# A nanobody against methylated-DNA--[protein]-cysteine S-methyltransferase

## The starting design and its footprint

The starting design is a 115-residue nanobody that lies against a helix and neighboring loops of methylated-DNA--[protein]-cysteine S-methyltransferase from Secundilactobacillus malefermentans. All structures and outcomes here come from computer prediction, with nothing measured at the bench.

Target sequence: MQISLNQLTLPNFKLWIGVSKRGLVFVGAPNGAKDEINNFYDPATIDTTEISNLDVFKKWFVSYFAGRKSAMPPIDRTIGTDFQKRVWRTLEQVTYGTTVSYGELAEKMGQKTAARAVAHAVSHNPVMYLVPCHRVIKSDGKIGQYSAGPELKAALLKMESQGGELEWPSTTP

Starting nanobody: QVQLQESGGGLVQAGGSLRLSCAASGSIAGFNSMTWYRQAPGKQREWVATMLSSGLTVYASSVEGRFTLSRDNAKNTVYLQMNSLKPEDTAVYYCNLGRGKDNYWGQGTQVTVSS

The two are predicted to dock like this:
Amino acid sequence: MQISLNQLTLPNFKLWIGVSKRGLVFVGAPNGAKDEINNFYDPATIDTTEISNLDVFKKWFVSYFAGRKSAMPPIDRTIGTDFQKRVWRTLEQVTYGTTVSYGELAEKMGQKTAARAVAHAVSHNPVMYLVPCHRVIKSDGKIGQYSAGPELKAALLKMESQGGELEWPSTTP
Amino acid sequence: QVQLQESGGGLVQAGGSLRLSCAASGSIAGFNSMTWYRQAPGKQREWVATMLSSGLTVYASSVEGRFTLSRDNAKNTVYLQMNSLKPEDTAVYYCNLGRGKDNYWGQGTQVTVSS
Repeated sequence: MQISLNQLTLPNFKLWIGVSKRGLVFVGAPNGAKDEINNFYDPATIDTTEISNLDVFKKWFVSYFAGRKSAMPPIDRTIGTDFQKRVWRTLEQVTYGTTVSYGELAEKMGQKTAARAVAHAVSHNPVMYLVPCHRVIKSDGKIGQYSAGPELKAALLKMESQGGELEWPSTTP
Repeated sequence: QVQLQESGGGLVQAGGSLRLSCAASGSIAGFNSMTWYRQAPGKQREWVATMLSSGLTVYASSVEGRFTLSRDNAKNTVYLQMNSLKPEDTAVYYCNLGRGKDNYWGQGTQVTVSS
């Protein structure tokens, strides 16, 4: 698999995205490092070839971080193990502005006893925001882990609860 | 519209406790989010804790287990209970309440933790 890594400039921050011939395979943290993608893919499969349809992906992120809905861009759904793909596909059904527990997600998959394995798959999601791992929390109401850190997860949940814009980095009045 | 006033800050020795209050001039029952931030001199603002209307509470790792966010809708007040305080908790603490596209801020309350 060949991945083209490009950086999007959004109104308030920049994002690295990785795209295959099938669609999006990686989205980084706001203002994240270029090499964040190496946590998910072999560097030998990654280049900086310009993505010809970059605006298709940029439009979704601009809309999402402004609290607006837009048409889903193409996502490469062939990546990951069979179990990871099932978890991530189920995650995509968790509605904007809502949350589920790891146990509830496992139950939706018909594997109620697999909550720990589900949490592991959630934490390895390479396509943040579009595959909304930030919407999965612990059953006791605590935030749980998030690969981009708890502050970003909290900011995303706050944004979605209000239908507002993402405040990143956090600002004082 | 809604005005927020933080209180309860002050000087405390390390290991001590404080409870911060964020009193709103109107009902807080309709707010989607209630958040505390803090800012130490010369540093960027740091997120501390968020409560969503769903009841979800989330904490920064530096304060989890020591700080507790709560609310009293009858008094239109959000609280931050701070236990086991450390000198690193010294900052101005700001309350933020969010409703739809609107975010309301208080002016902050100083917390100083001496060693």

Residues are numbered sequentially along each chain, without an antibody numbering scheme. In the nanobody's CDR1, N32 and S33 hydrogen-bond to target S161 and Q162, respectively. In CDR3, N96 and N103 hydrogen-bond to target K158, and the backbone of G100 bonds to target Q162.

CDR2 makes nonpolar contacts: L52 with target L157, L56 with target I137 and G141, and V58 with target I143 and A154. From the framework, W47 rests on target P150, E151 and A154, while Y37, R45 and W105 meet the target's C-terminal tail.

Each variant carries one swap in the nanobody and is compared with the baseline, the best design up to that point.

## CDR3 and CDR1 around target K158 and Q162

G98I, in CDR3, is expected to be a much weaker binder. The glycine only grazes target Q162, and with isoleucine the nanobody cannot be placed on the target with confidence. Glycine takes little room and allows unusual backbone angles, so a branched side chain may crowd or distort the loop.

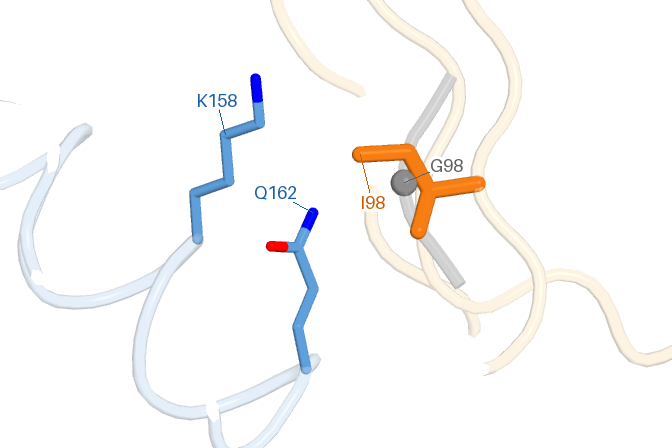
G98I beside target K158 and Q162, with the old side chain in gray, the new one in orange and target residues in blue. In every panel, a dashed line is a polar contact in that particular model; the description keeps to bonds found in a majority of the models.

With N103D, also in CDR3, predicted binding is far weaker. The asparagine hydrogen-bonds to target K158, whereas the aspartate variant has no reliable placement. An acid beside a lysine looks attractive, but target E167 is also nearby, and aspartate cannot donate hydrogen bonds as an amide does. The site may need asparagine's particular bonding pattern.

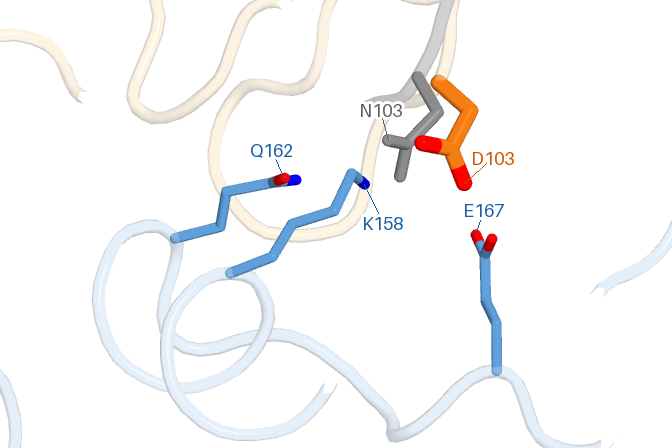
N103D laid onto the baseline's pose, with target K158, Q162 and E167.

The CDR3 swap G100A is predicted to diminish binding. Alanine keeps the backbone hydrogen bond that glycine makes to target Q162, so the contacts do not explain the loss. Even a methyl group may strain the loop here.

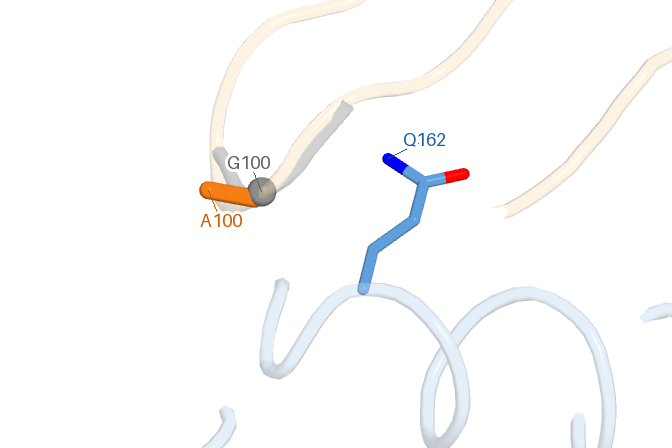
G100A next to target Q162.

Predicted binding is much weaker for K101S, one position along. The lysine brushes target A66, G67 and Q162 through G164, and with serine the binding mode becomes uncertain. Such light contacts hardly account for the result, although the lysine's reach or positive charge may help to position CDR3.

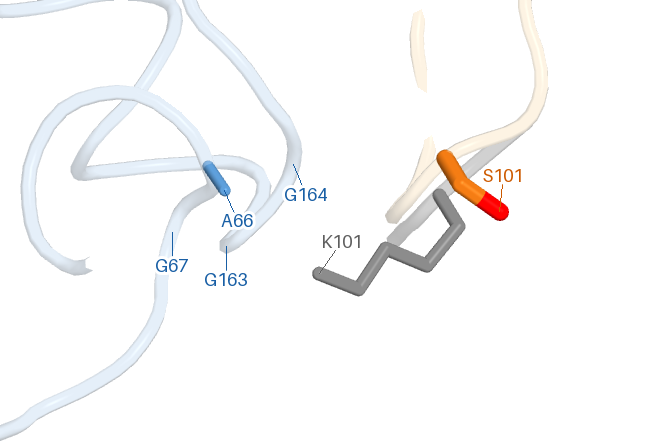
K101S with target A66, G67, G163 and G164.

T35Q, in CDR1, is expected to be a far weaker binder. Threonine just reaches target K158, and the glutamine variant yields no trustworthy complex. The longer side chain may intrude on the space where that lysine meets nanobody N96 and N103.

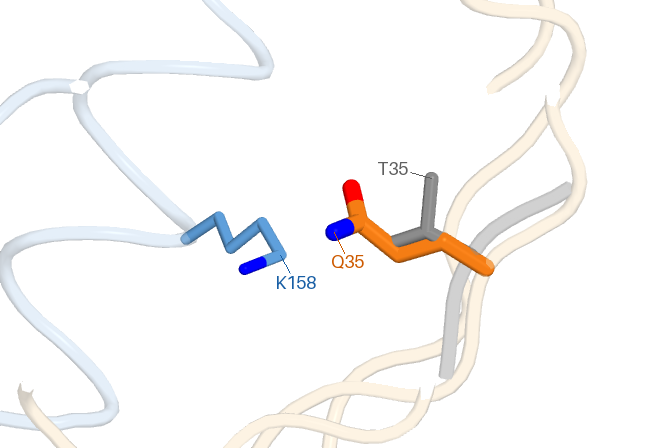
T35Q superimposed on the baseline's pose, beside target K158.

Back in CDR3, G100D gives weaker predicted binding. The backbone hydrogen bond to target Q162 survives, while framework Y37 loses its contact with target S170. Neutral alanine and charged aspartate both fall short of glycine, which suggests that the cost comes from having a side chain at all. The starting design is still the baseline.

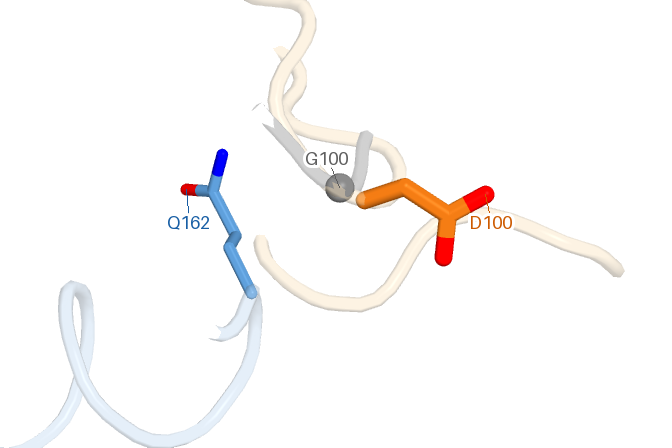
G100D next to target Q162.

## CDR2 and CDR3 along the target helix

V58L, in CDR2, is predicted to boost binding. Valine touches target I143 and A154, while leucine keeps I143 and trades A154 for L157. Elsewhere, the backbone of nanobody N32 gains a hydrogen bond to target S161, and nanobody S33 settles against target Q162. Leucine's extra carbon plausibly fills the hydrophobic patch between the target's loop and helix more fully, seating CDR1 better as well. V58L is carried forward into the baseline.

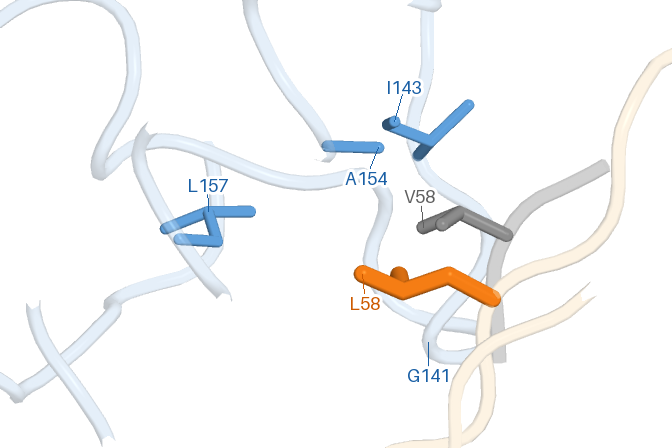
V58L among target G141, I143, A154 and L157.

The CDR3 variant R99Y is expected to be a much weaker binder. Arginine and tyrosine both make only glancing contact with target Q162, and the differences appear elsewhere. The backbone of nanobody D102 gains a hydrogen bond to Q162, but N32 loses its backbone bond to target S161, and S33 no longer nestles against target K158 and Q162. The aromatic ring may rearrange CDR3 at the expense of CDR1.

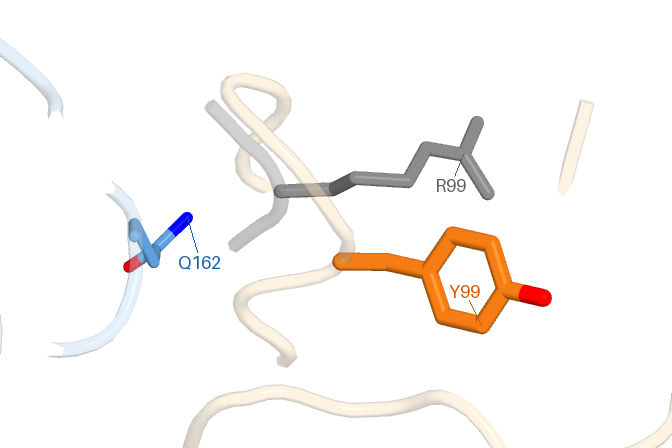
R99Y near target Q162.

G98A, in the same loop, is predicted to diminish binding sharply. The glycine sits at the edge of contact with target Q162, and adding just a methyl group leaves the complex without a dependable arrangement. Isoleucine's bulk is therefore unlikely to be the whole problem at this position.

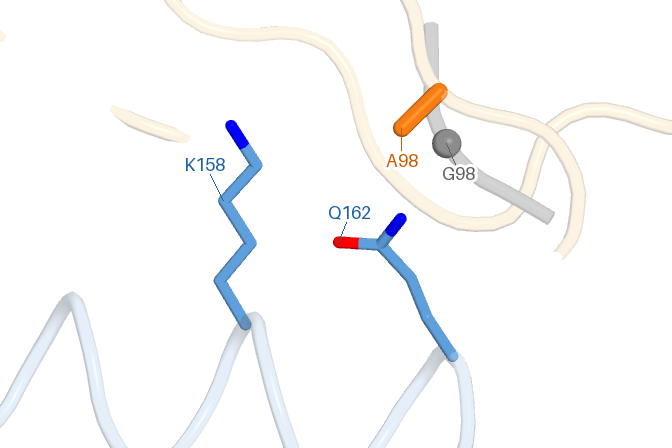
G98A with target K158 and Q162.

For L52M, in CDR2, predicted binding is far weaker. Leucine lies against target L157 and S161, whereas methionine touches L157 and K158. Nanobody N32 loses its backbone bond to S161, and S33 loses both its hydrogen bond and its close fit with target Q162. A new backbone bond from nanobody D102 to Q162 does not compensate. Both side chains are hydrophobic, so leucine's branched shape seems to matter. As with R99Y, the decline accompanies a loosening of CDR1.

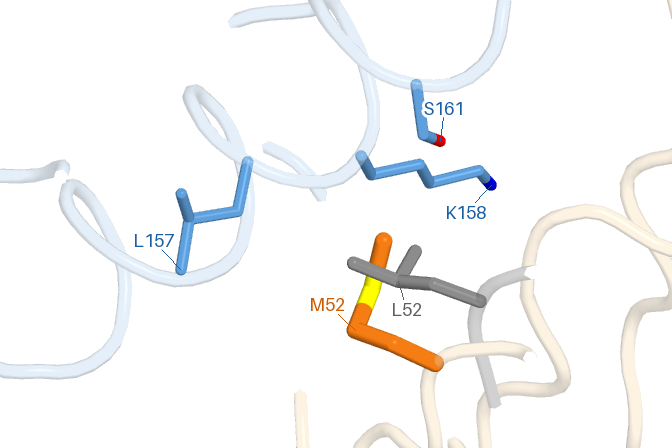
L52M against target L157, K158 and S161.

N103H, in CDR3, is expected to be a far weaker binder. The asparagine hydrogen-bonds to target K158, but with histidine the nanobody's position cannot be established. Histidine can both donate and accept hydrogen bonds, though its ring is larger and holds those groups differently. Together with the aspartate result, this points to a site that suits a small, neutral amide.

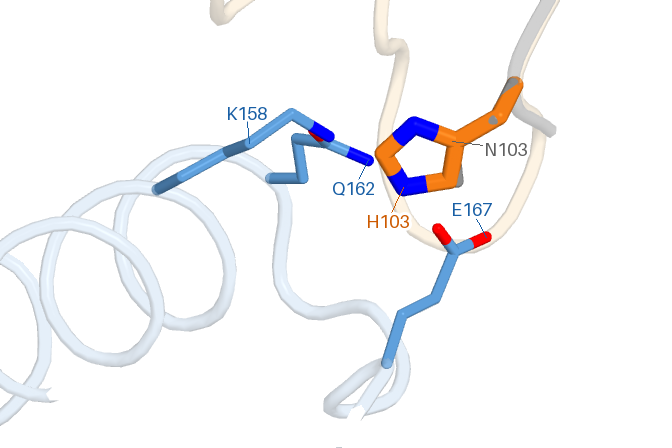
N103H laid onto the baseline's pose, with target K158, Q162 and E167.

Predicted binding is also much weaker with G98S. Serine offers a hydroxyl where the CDR3 glycine skims target Q162, yet no convincing complex emerges. A small polar group seems no easier to accommodate than a nonpolar one.

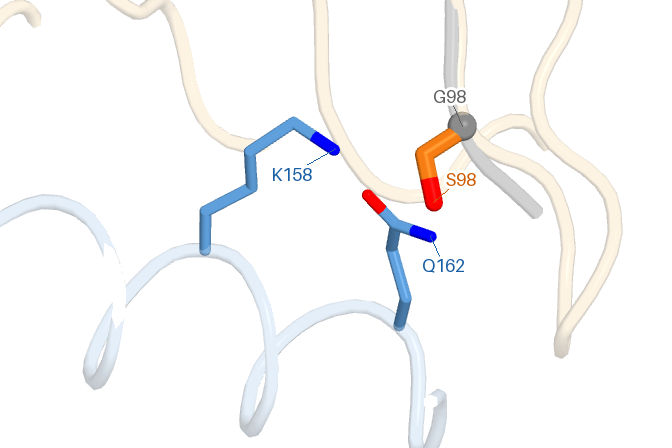
G98S overlaid on the baseline's pose, near target K158 and Q162.

L52N is predicted to diminish binding greatly. This CDR2 leucine covers target L157 and S161, and the asparagine variant cannot be positioned reliably. Asparagine has roughly leucine's outline, but its amide is a poor partner for L157. Taken with methionine, the result suggests that the position needs both the shape and the nonpolar surface of leucine.

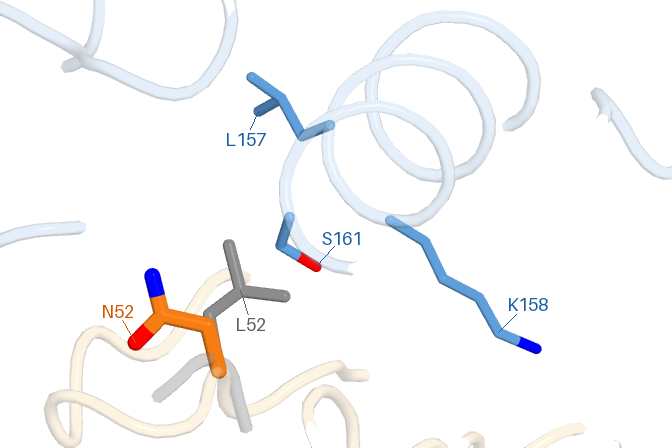
L52N beside target L157, K158 and S161.

With G98R, in CDR3, predicted binding is far weaker. Glycine's faint contact with target Q162 gives way to an unresolved binding mode. Arginine is long and positively charged, but since alanine and serine also fare badly, losing glycine is a simpler explanation than charge.

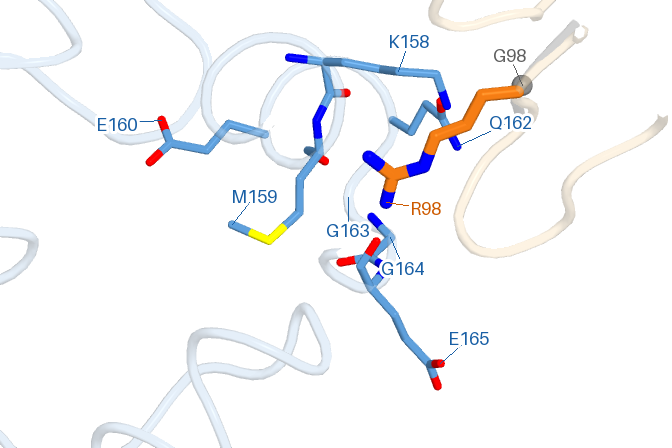
G98R laid onto the baseline's pose, with target K158 through E160 and Q162 through E165.

## The target's loops and the end of its helix

T57N, in CDR2, leaves predicted binding essentially unchanged. Threonine and asparagine each make only marginal contact with target G141, so this side chain probably contributes little to the interface. The baseline keeps its threonine.

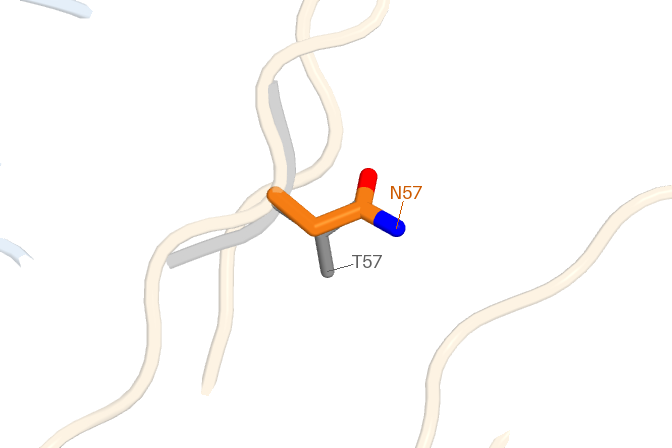
T57N, with no target residue close enough to be drawn.

Next door, L56R is expected to be a stronger binder. Leucine rests on target I137 and G141, while arginine keeps I137 and reaches out to hydrogen-bond with target T99. Nanobody S53 gains backbone and side-chain hydrogen bonds to target S161, and W47 exchanges target E151 for I143. In CDR1, N32 loses its packing against S161, and S33 its contact with target K158.

Arginine may suit this edge of the hydrophobic patch because its carbon chain can cover I137 while its tip finds a polar partner. The accompanying shifts may contribute too. L56R joins V58L in the baseline.

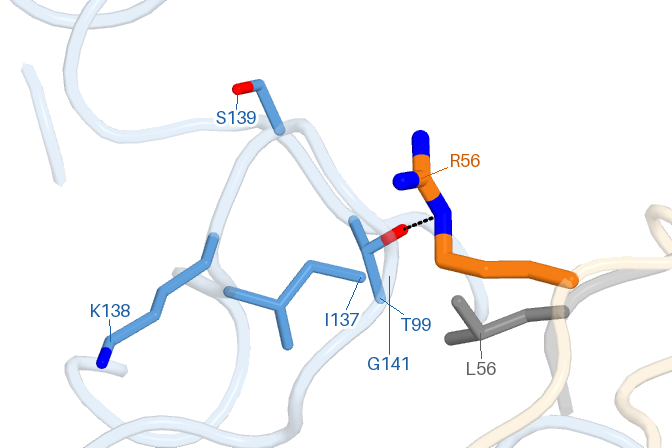
L56R with target T99, I137, K138, S139 and G141.

On this baseline, G98N is predicted to diminish binding severely. The CDR3 glycine again only grazes target Q162, and the asparagine variant has no credible placement. Asparagine can often adopt glycine-like backbone angles, but apparently it cannot stand in here. All the replacements at this position are consistent with a loop that needs glycine's small size, its flexibility or both.

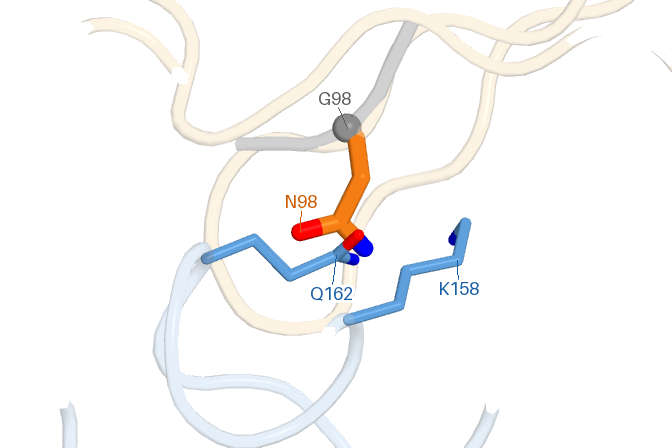
G98N overlaid on the baseline's pose, near target K158 and Q162.

## The whole interface

The best design overall carries V58L and L56R. It is expected to be a much stronger binder than the starting design, and its interface is predicted with confidence.

Final nanobody: QVQLQESGGGLVQAGGSLRLSCAASGSIAGFNSMTWYRQAPGKQREWVATMLSSGRTLYASSVEGRFTLSRDNAKNTVYLQMNSLKPEDTAVYYCNLGRGKDNYWGQGTQVTVSS

Here nanobody L58 touches target I137, I143 and L157, and N103 hydrogen-bonds to target K158, Q162 and E167. Salt bridges join nanobody E64 to target K142 and nanobody K101 to target E165. Some like charges remain close, with nanobody E46 near target E151 and K101 near target R68.

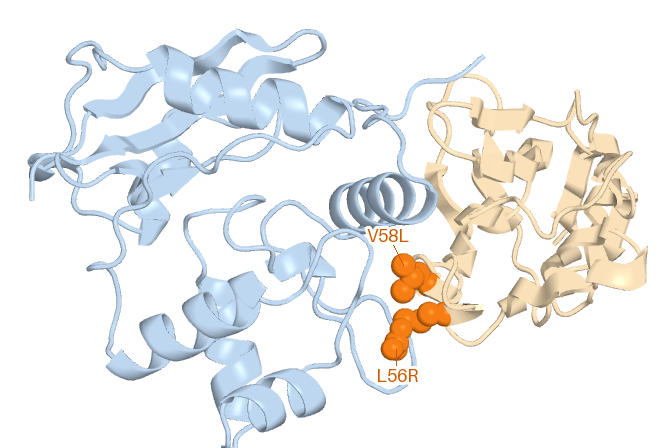
The final complex, with the target in pale blue, the nanobody in pale orange and the side chains that differ from the start as orange spheres.

## What this target wants from a binder

The predictions favor close nonpolar coverage of target I137, I143, A154 and L157, supplied by the nanobody's W47 and by leucines at positions 52 and 58. At the edge of that patch, they favor arginine at nanobody position 56, which combines contact with target I137 and a hydrogen bond to target T99. Nanobody position 57 accepts threonine or asparagine.

Target K158, S161 and Q162 form the polar center, served by nanobody N32, S33, S53, N96, N103 and the backbone of G100. Around it, the predictions favor keeping the nanobody's compact threonine at 35, its small amide at 103, its long basic side chains at 99 and 101, and its glycines at 100 and especially 98.

They disfavor adding side chains at those glycines, changing the shape or polarity of L52, and placing an acid or a ring at 103. Swaps that loosen CDR1's hydrogen bonds to target S161 and Q162 also call for caution. Even a CDR3 residue that scarcely meets the target can be important for predicted binding.